# Nanobody changes against the mannose transporter subunit IIAB

The binder covers a mostly helical surface of the bacterial PTS system mannose-specific transporter subunit IIAB, where a hydrophobic patch of phenylalanine, methionine and alanine lies beside acidic and small polar side chains. All structures and binding effects described here are computed, not measured.

Target sequence: MIRILIVTHGELASALKTSSKMFFGEMSDSLETIGLFPTDSPDSLQVKIKEKINEIDDGSGVLIFVDIFAGSPFNNVAIVLDELKEDHKLQCFTGVNMPLLMEALASCQTMDIESLTDHLEKVSKDTIVNLRKALDI

Starting nanobody (VHH): QVQLVESGGGLVQPGGRLRLSCAASGFTSIIIIMQWYRQSPGTERELVAAIYANGDSTDYGDSVKGRFTISRDNAKTTVYLEMNSLKPEDTATYYCSAYHSLKDYWGRGTQVTVSS

Here is the predicted structure of the unmutated complex.
């Protein structure tokens, strides 16, 4: 089964996991989260990411979400992806939100990581909707 | 090729009961939200009930609270609507819908008629 790791500034990763439980219940317990807080040392995040990937990957791969296309979560995931590319199937999306995460969680048991990545790229454009335009109001 | 097929509609007297079923097929991942809507001639489609993937989180329209119960069987990929204490104003075509891959899918509907 593809495993999902969420790496963000602050509490966002853990809040996304908690909110997803409203839809998926205990299935969301498989989500792994790492938050970067002001008190963390600069080197601890990269180590935490590598250790978590090695812990959870069963050979099916790890899908990683980060919050923004900048900053320490993004930079450390990028380093780890390059460093571990021979040992793990790794994919990463930035700009995580509830619909994107929920789609990944709904599909992670039935798709391989390459197919899941292609699917998420296709649907990511629809995760944010201008509601007034969509409803013509 | 996704498909939703409703069944269990029919003619019933006021105060009666019906159980609707919606069988979903062709879905390759978990259906995050399954719903029942209804529509009477000359009205807009209205939400009757919704159930989330966990099978425990539900929402109901005000007019059916306490009378209708939504449930789902994820192993069979089927959603149910247990309708009790039926009233003439419950007469409508009932539609199953599924929120999947950021799209809404709809069944063809099943007719429920509540009449003396």
């Amino acid at each position: 089964m593809i495993r999902i790791l969420i790496v963000t500034h602050g509490e966002l990763a853990s809040a996304l996991k908690t909110s997803s439980k409203m839809f998926f219940g205990e299935m969301s317990d498989s989500l792994e989260t790492i938050g970067l807080f002001p008190t963390d040392s600069p080197d601890s995040l990269q180590v935490k990411i590598k250790e978590k990937i090695n812990e959870i990957d069963d050979g099916s791969g790890v899908l990683i979400f980060v919050d923004i296309f900048a900053g320490s979560p993004f930079n450390n995931v990028a380093i780890v992806l390059d460093e571990l590319k021979e040992d793990h199937k790794l994919q990463c999306f930035t700009g995580v939100n509830m619909p994107l995460l929920m789609e990944a969680l709904a599909s992670c048991q039935t798709m391989d990581i390459e197919s899941l990545t292609d699917h998420l790229e296709k649907v990511s454009k629809d995760t944010i909707v201008n509601l007034r335009k969509a409803l013509d109001i | 090729q996704v498909q939703l097929v409703e069944s269990g509609g029919g003619l019933v007297q006021p105060g009666g009961r019906l159980r609707l079923s919606c069988a979903a097929s062709g879905f390759t991942s978990i259906i995050i939200i399954m719903q029942w809507y209804r529509q009477s001639p000359g009205t807009e489609r209205e939400l009757v009930a919704a159930i989330y993937a966990n099978g425990d989180s539900t929402d109901y329209g005000d007019s059916v609270k306490g009378r209708f119960t939504i449930s789902r069987d994820n192993a069979k990929t089927t959603v149910y609507l247990e309708m009790n204490s039926l009233k003439p104003e419950d007469t409508a075509t009932y539609y199953c819908s599924a929120y999947h891959s950021l799209k809404d899918y709809w069944g063809r509907g099943t007719q429920v008629t509540v009449s003396s």

Numbering runs sequentially along each chain and follows no antibody scheme. At the start, the binder's CDR1 lies against target F24, M27 and residues from M102 to T110. CDR2 meets target M22, F23 and F24, while CDR3 reaches E103, V123 and T127. Each variant is made from, and compared with, the template, meaning the best design so far.

## N54I

N54I in CDR2 makes computed binding go down. The binder's N54 rests against target F23 and F24 and shares a backbone hydrogen bond with F23. With isoleucine, the binder cannot be placed reliably, so its new contacts are unknown. A side chain branched close to the backbone may fit this turn poorly. N54 stays.

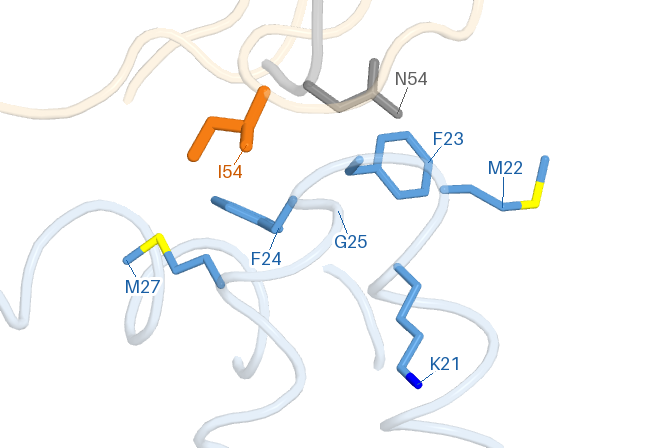
N54I near target F23 and F24, with the old side chain in gray, the new one in orange and target residues in blue. These views use one predicted model apiece and draw its polar contacts as dashes; the discussion ignores those that don't recur across predictions.

## S101N

With S101N in CDR3, the modelled interaction gets weaker, and the template is unchanged. The binder's S101 hydrogen-bonds to target E103 through both backbone and side chain. Asparagine can also form hydrogen bonds, but it is larger and may crowd this close approach. The variant's pose is too uncertain to confirm that.

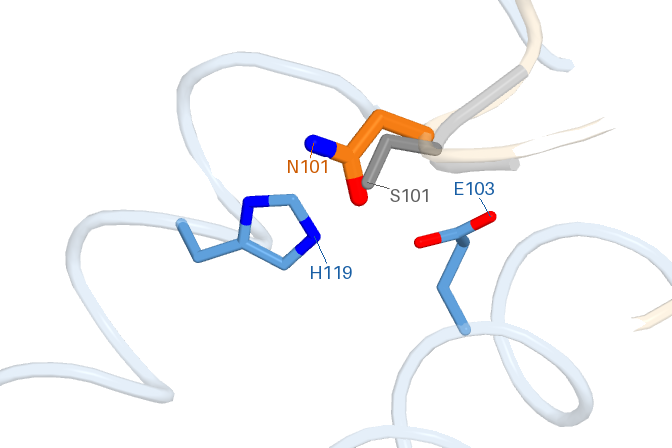
S101N with target E103 and H119.

## I30Y

The modelled interface deteriorates when CDR1 takes I30Y. The binder's I30 nestles against target M27 and A106, and its backbone hydrogen-bonds to that of A106. No dependable pose emerges for the variant. A plausible reading is that the site suits an aliphatic side chain better than a long ring with a polar tip. The change is dropped.

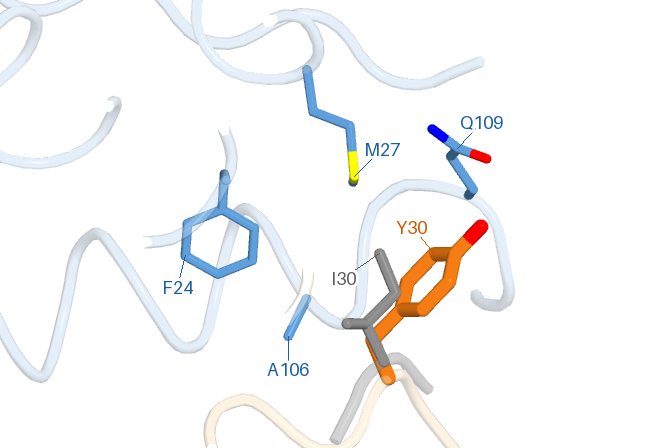
I30Y among target F24, M27, A106 and Q109.

## S101A and L102A

S101A and L102A shorten neighbouring CDR3 side chains, and computed binding goes up. Binder A101 gives up the side-chain hydrogen bond to target E103 but keeps the backbone one. Where L102 lay against target V123 and T127, A102 lies against D126 and T127. Elsewhere, binder S29 gains a hydrogen bond to target E103 and a contact with A106, and binder K103 meets target D126.

Smaller side chains may let the loops settle more snugly, though neither change can be credited alone. This variant becomes the template.

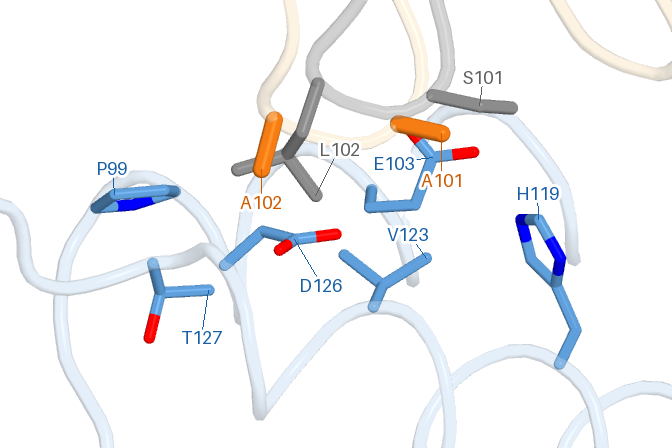
S101A and L102A with target E103, V123, D126 and T127.

## T28L, I30L and N54S

Combining T28L and I30L in CDR1 with N54S in CDR2 improves the modelled interface, and all three are carried forward. Binder L28 only grazes target T110, M111 and H119, as the template's threonine does. L30 retains the contacts with target M27 and A106, including the backbone hydrogen bond. S54 keeps the backbone bond to target F23 and the contact with F24, but no longer packs against F23.

Such similar contacts do not explain the gain, or show which change supplies it.

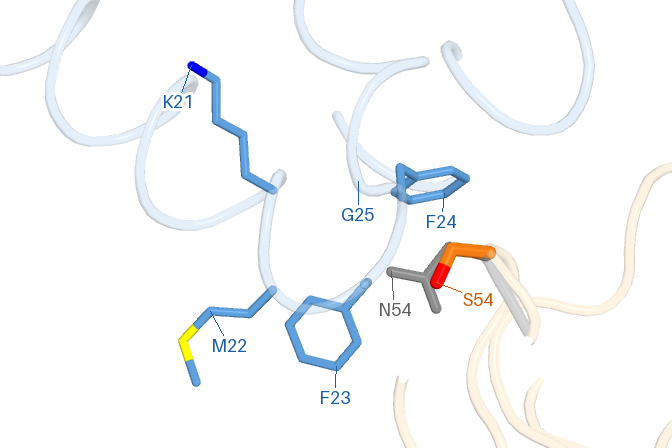
N54S beside target F23, F24 and G25.

## S29T and I32V

Computed binding drops sharply with S29T and I32V in CDR1, so neither is kept. Binder T29 preserves the serine's hydrogen bond to target E103 and its contact with S107, while V32 still touches target F23, F24 and M102. Both positions, however, lose contact with target A106. Binder Y99 gains a contact with target M102. Thinner packing around A106 could explain the decline, but the two changes are not separated here.

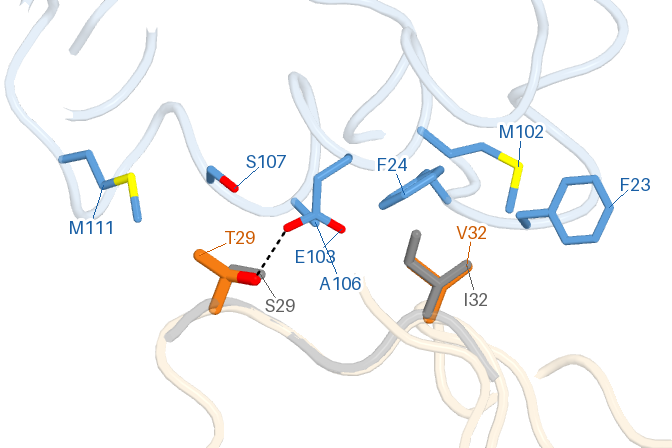
S29T and I32V with target F24, M102, E103, A106 and S107.

## H100K

H100K in CDR3 makes the modelled interaction stronger. The binder's histidine hardly reaches target E103, whereas lysine lies along it and forms a salt bridge. A long, flexible, positively charged side chain suits a glutamate, which is the likely source of the gain.

CDR1 adjusts too. Binder L28 now leans on target M111, S29 switches its hydrogen bond from target E103 to S107 and leaves A106, and I32 loses target F23. K100 joins the template.

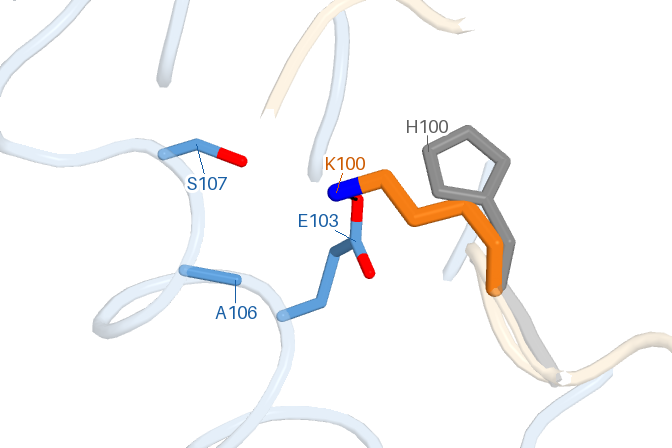
H100K with target E103, A106 and S107.

## Y99I

After Y99I in CDR3, the modelled interface deteriorates badly. The binder's Y99 only brushes target P99 and M102, yet the variant has no trustworthy pose. Direct contacts do not account for so large an effect. The tyrosine may support the shape of CDR3 or its packing against CDR1, and it stays.

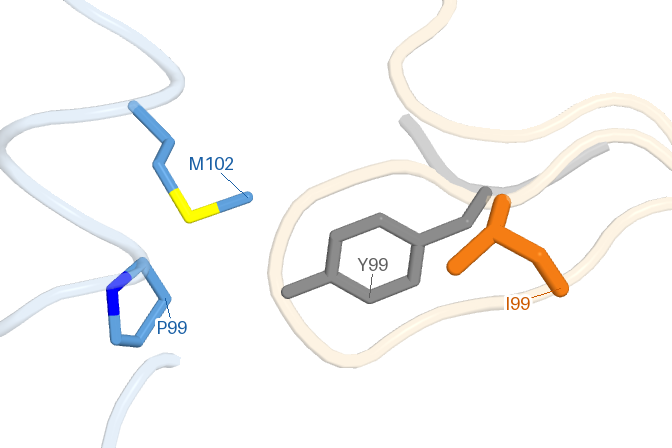
Y99I near target P99 and M102.

## I32V

On its own, I32V sends computed binding down and is not retained. Binder I32 spans target F24, M102 and A106, while valine, one carbon shorter, reaches only F24 and M102. That carbon appears to help fill the hydrophobic patch. The earlier pairing with S29T costs more, which hints that threonine adds a penalty, although the templates differ.

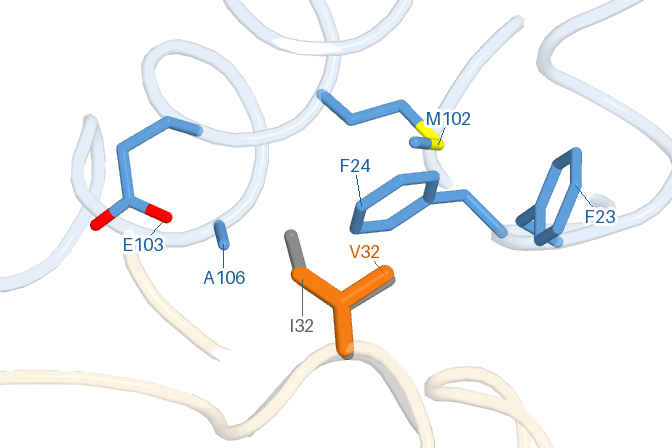
I32V facing target F24, M102 and A106.

## Y99V and K103V

The modelled interaction gets much weaker with Y99V and K103V in CDR3. In the template, binder Y99 has little contact with the target, while binder K103 lies against target D126 and forms a salt bridge. The variant cannot be positioned with confidence. Valine cannot supply that charge, and position 99 again trades its ring for a branched side chain, so either change or both could be responsible. Both are discarded.

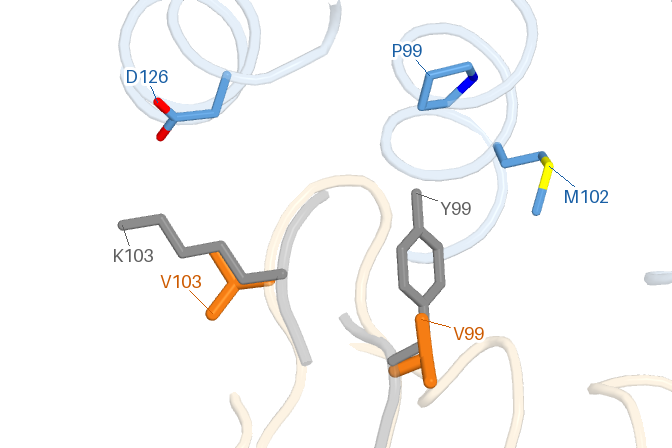
Y99V and K103V with target P99, M102 and D126.

## S29Q

S29Q in CDR1 brings a large fall in computed binding. Binder S29 sits against target S107 and hydrogen-bonds to it. Glutamine still touches S107 and extends to target M111, but the hydrogen bond disappears, as does the contact between binder L28 and M111. The longer side chain seems to overshoot its partner and displace its neighbour. The template keeps serine.

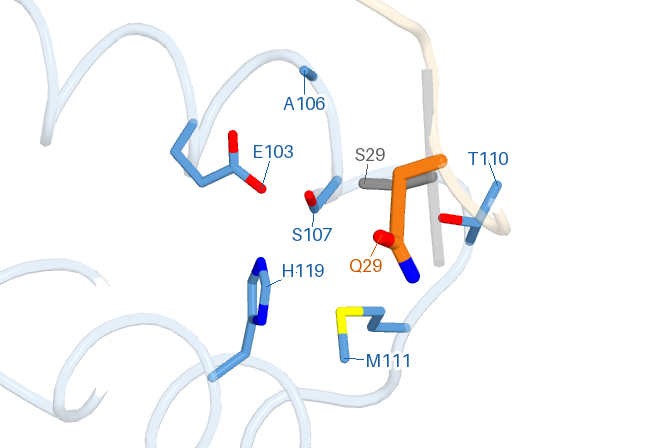
S29Q with target S107, T110 and M111.

## L30I and A53P

With L30I in CDR1 and A53P in CDR2, the modelled interface deteriorates severely, and the template stands. Binder L30 contacts target M27 and A106, and A53 contacts F24. Their backbones hydrogen-bond to target A106 and F23, respectively.

The variant's placement is unreliable. Proline is the likelier culprit, since it restricts the backbone and lacks an amide hydrogen, whereas I30 makes the same contacts as L30 in earlier designs. No variant isolates it, however.

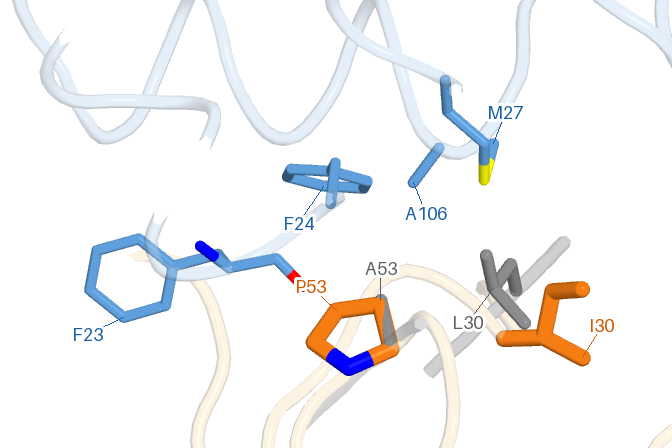
L30I and A53P, laid onto the template's pose, with target F23, F24, M27 and A106.

## Y52F and K103Y

Pairing Y52F in CDR2 with K103Y in CDR3 weakens the modelled interaction. Binder F52 rests on target F23 just as tyrosine does. Binder Y103 still touches target D126, but a neutral hydrogen bond replaces the salt bridge. The lost charge pairing is the more evident explanation, though a cost from Y52F cannot be excluded. Neither is adopted.

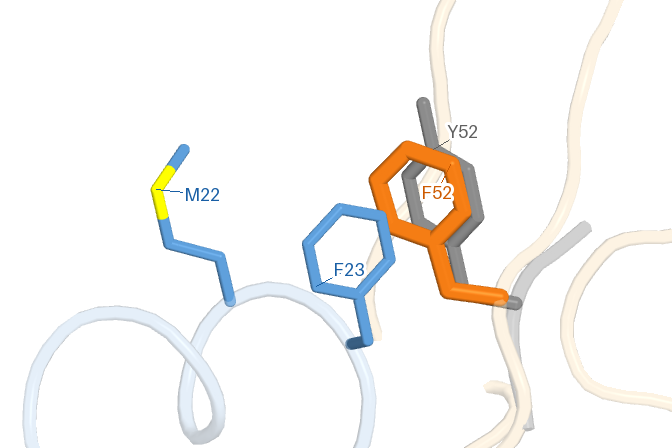
Y52F beside target M22 and F23.

## L28I, I32V and A102F

Computed binding goes down steeply when L28I and I32V in CDR1 accompany A102F in CDR3. In the template, binder L28 meets target M111, I32 sits on the hydrophobic patch, and A102 lies against target D126 and T127. The variant yields no credible pose. I32V is unfavorable alone, and a bulky ring at 102 may add crowding, but each change's share is unknown. All three are left behind.

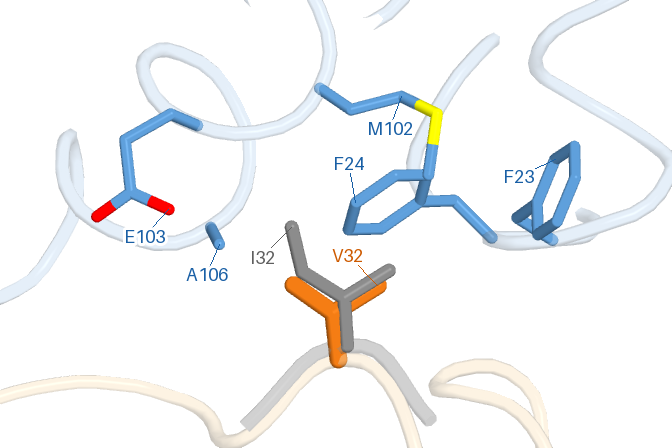
I32V with target F23, F24, M102 and A106.

## Y52V and S57R

Y52V and S57R in CDR2 strengthen the modelled interaction, giving a new template. Binder V52 maintains contact with target F23 without an aromatic ring. Binder S57 by now only skims target M22, whereas arginine packs against it, plausibly through its long aliphatic stem. In CDR1, L30 gains target F24 and I32 loses A106, so that particular I32 contact is not indispensable. Better coverage of M22 and F24 may explain the gain, which belongs to the pair together.

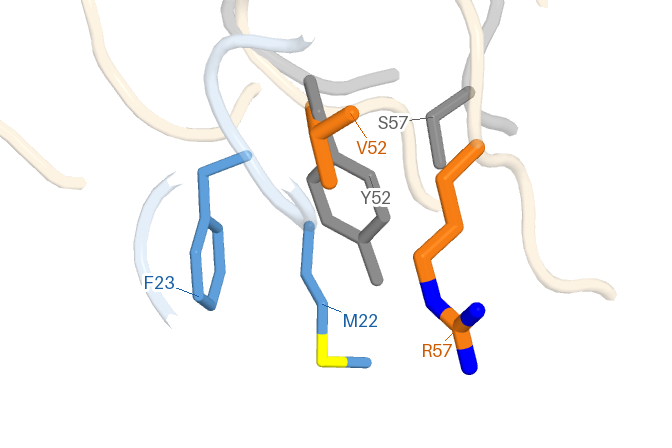
Y52V and S57R with target M22 and F23.

## L28V, A53T and D56W

The modelled interface deteriorates greatly under L28V in CDR1 plus A53T and D56W in CDR2, and none is kept. In the template, binder L28 touches target M111, A53 sits tightly against F23 and F24, and D56 scarcely meets G25. Without a reliable pose for the variant, the cause remains open: valine may fall short of M111, or threonine and tryptophan may crowd the CDR2 turn.

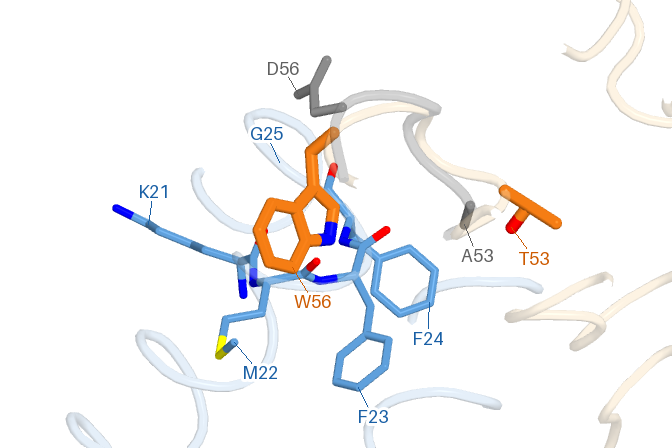
A53T and D56W, laid onto the template's pose, near target F23, F24 and G25.

## The resulting design

The best design overall carries T28L, I30L, Y52V, N54S, S57R, H100K, S101A and L102A. Its computed binding is far stronger than that of the start, and its interface is predicted with confidence.

Final sequence: QVQLVESGGGLVQPGGRLRLSCAASGFLSLIIIMQWYRQSPGTERELVAAIVASGDRTDYGDSVKGRFTISRDNAKTTVYLEMNSLKPEDTATYYCSAYKAAKDYWGRGTQVTVSS

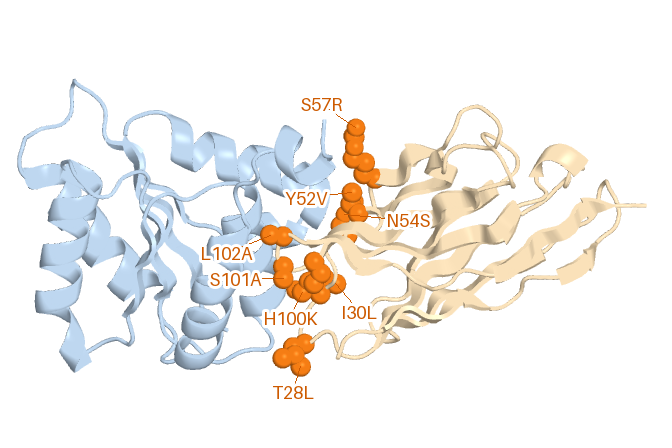
The whole final complex, with the target in pale blue, the binder in pale orange and side chains that differ from the start as orange spheres.

## What this target wants from a binder

The predictions favor aliphatic coverage of the hydrophobic patch. Binder L30, I32, I33 and V52 together cover target F23, F24, M27, M102 and A106, flanked by L28 on target M111 and R57 on target M22.

Small residues are favored where the chains approach closely. Binder A53 and S54 make backbone hydrogen bonds to target F23, A101 makes one to E103, A102 fits against D126 and T127, and S29 hydrogen-bonds to S107. The acidic residues are best matched by positive charge, with binder K100 on target E103 and binder K103 on target D126.

The predictions also favor keeping binder Y99, despite its slight contact. They argue against isoleucine at 54 or 99, glutamine at 29, tyrosine at 30, valine at 32 and asparagine at 101. More tentatively, because the evidence comes from combined changes, they disfavor proline or threonine at 53, bulk at 102 and loss of the charge at 103.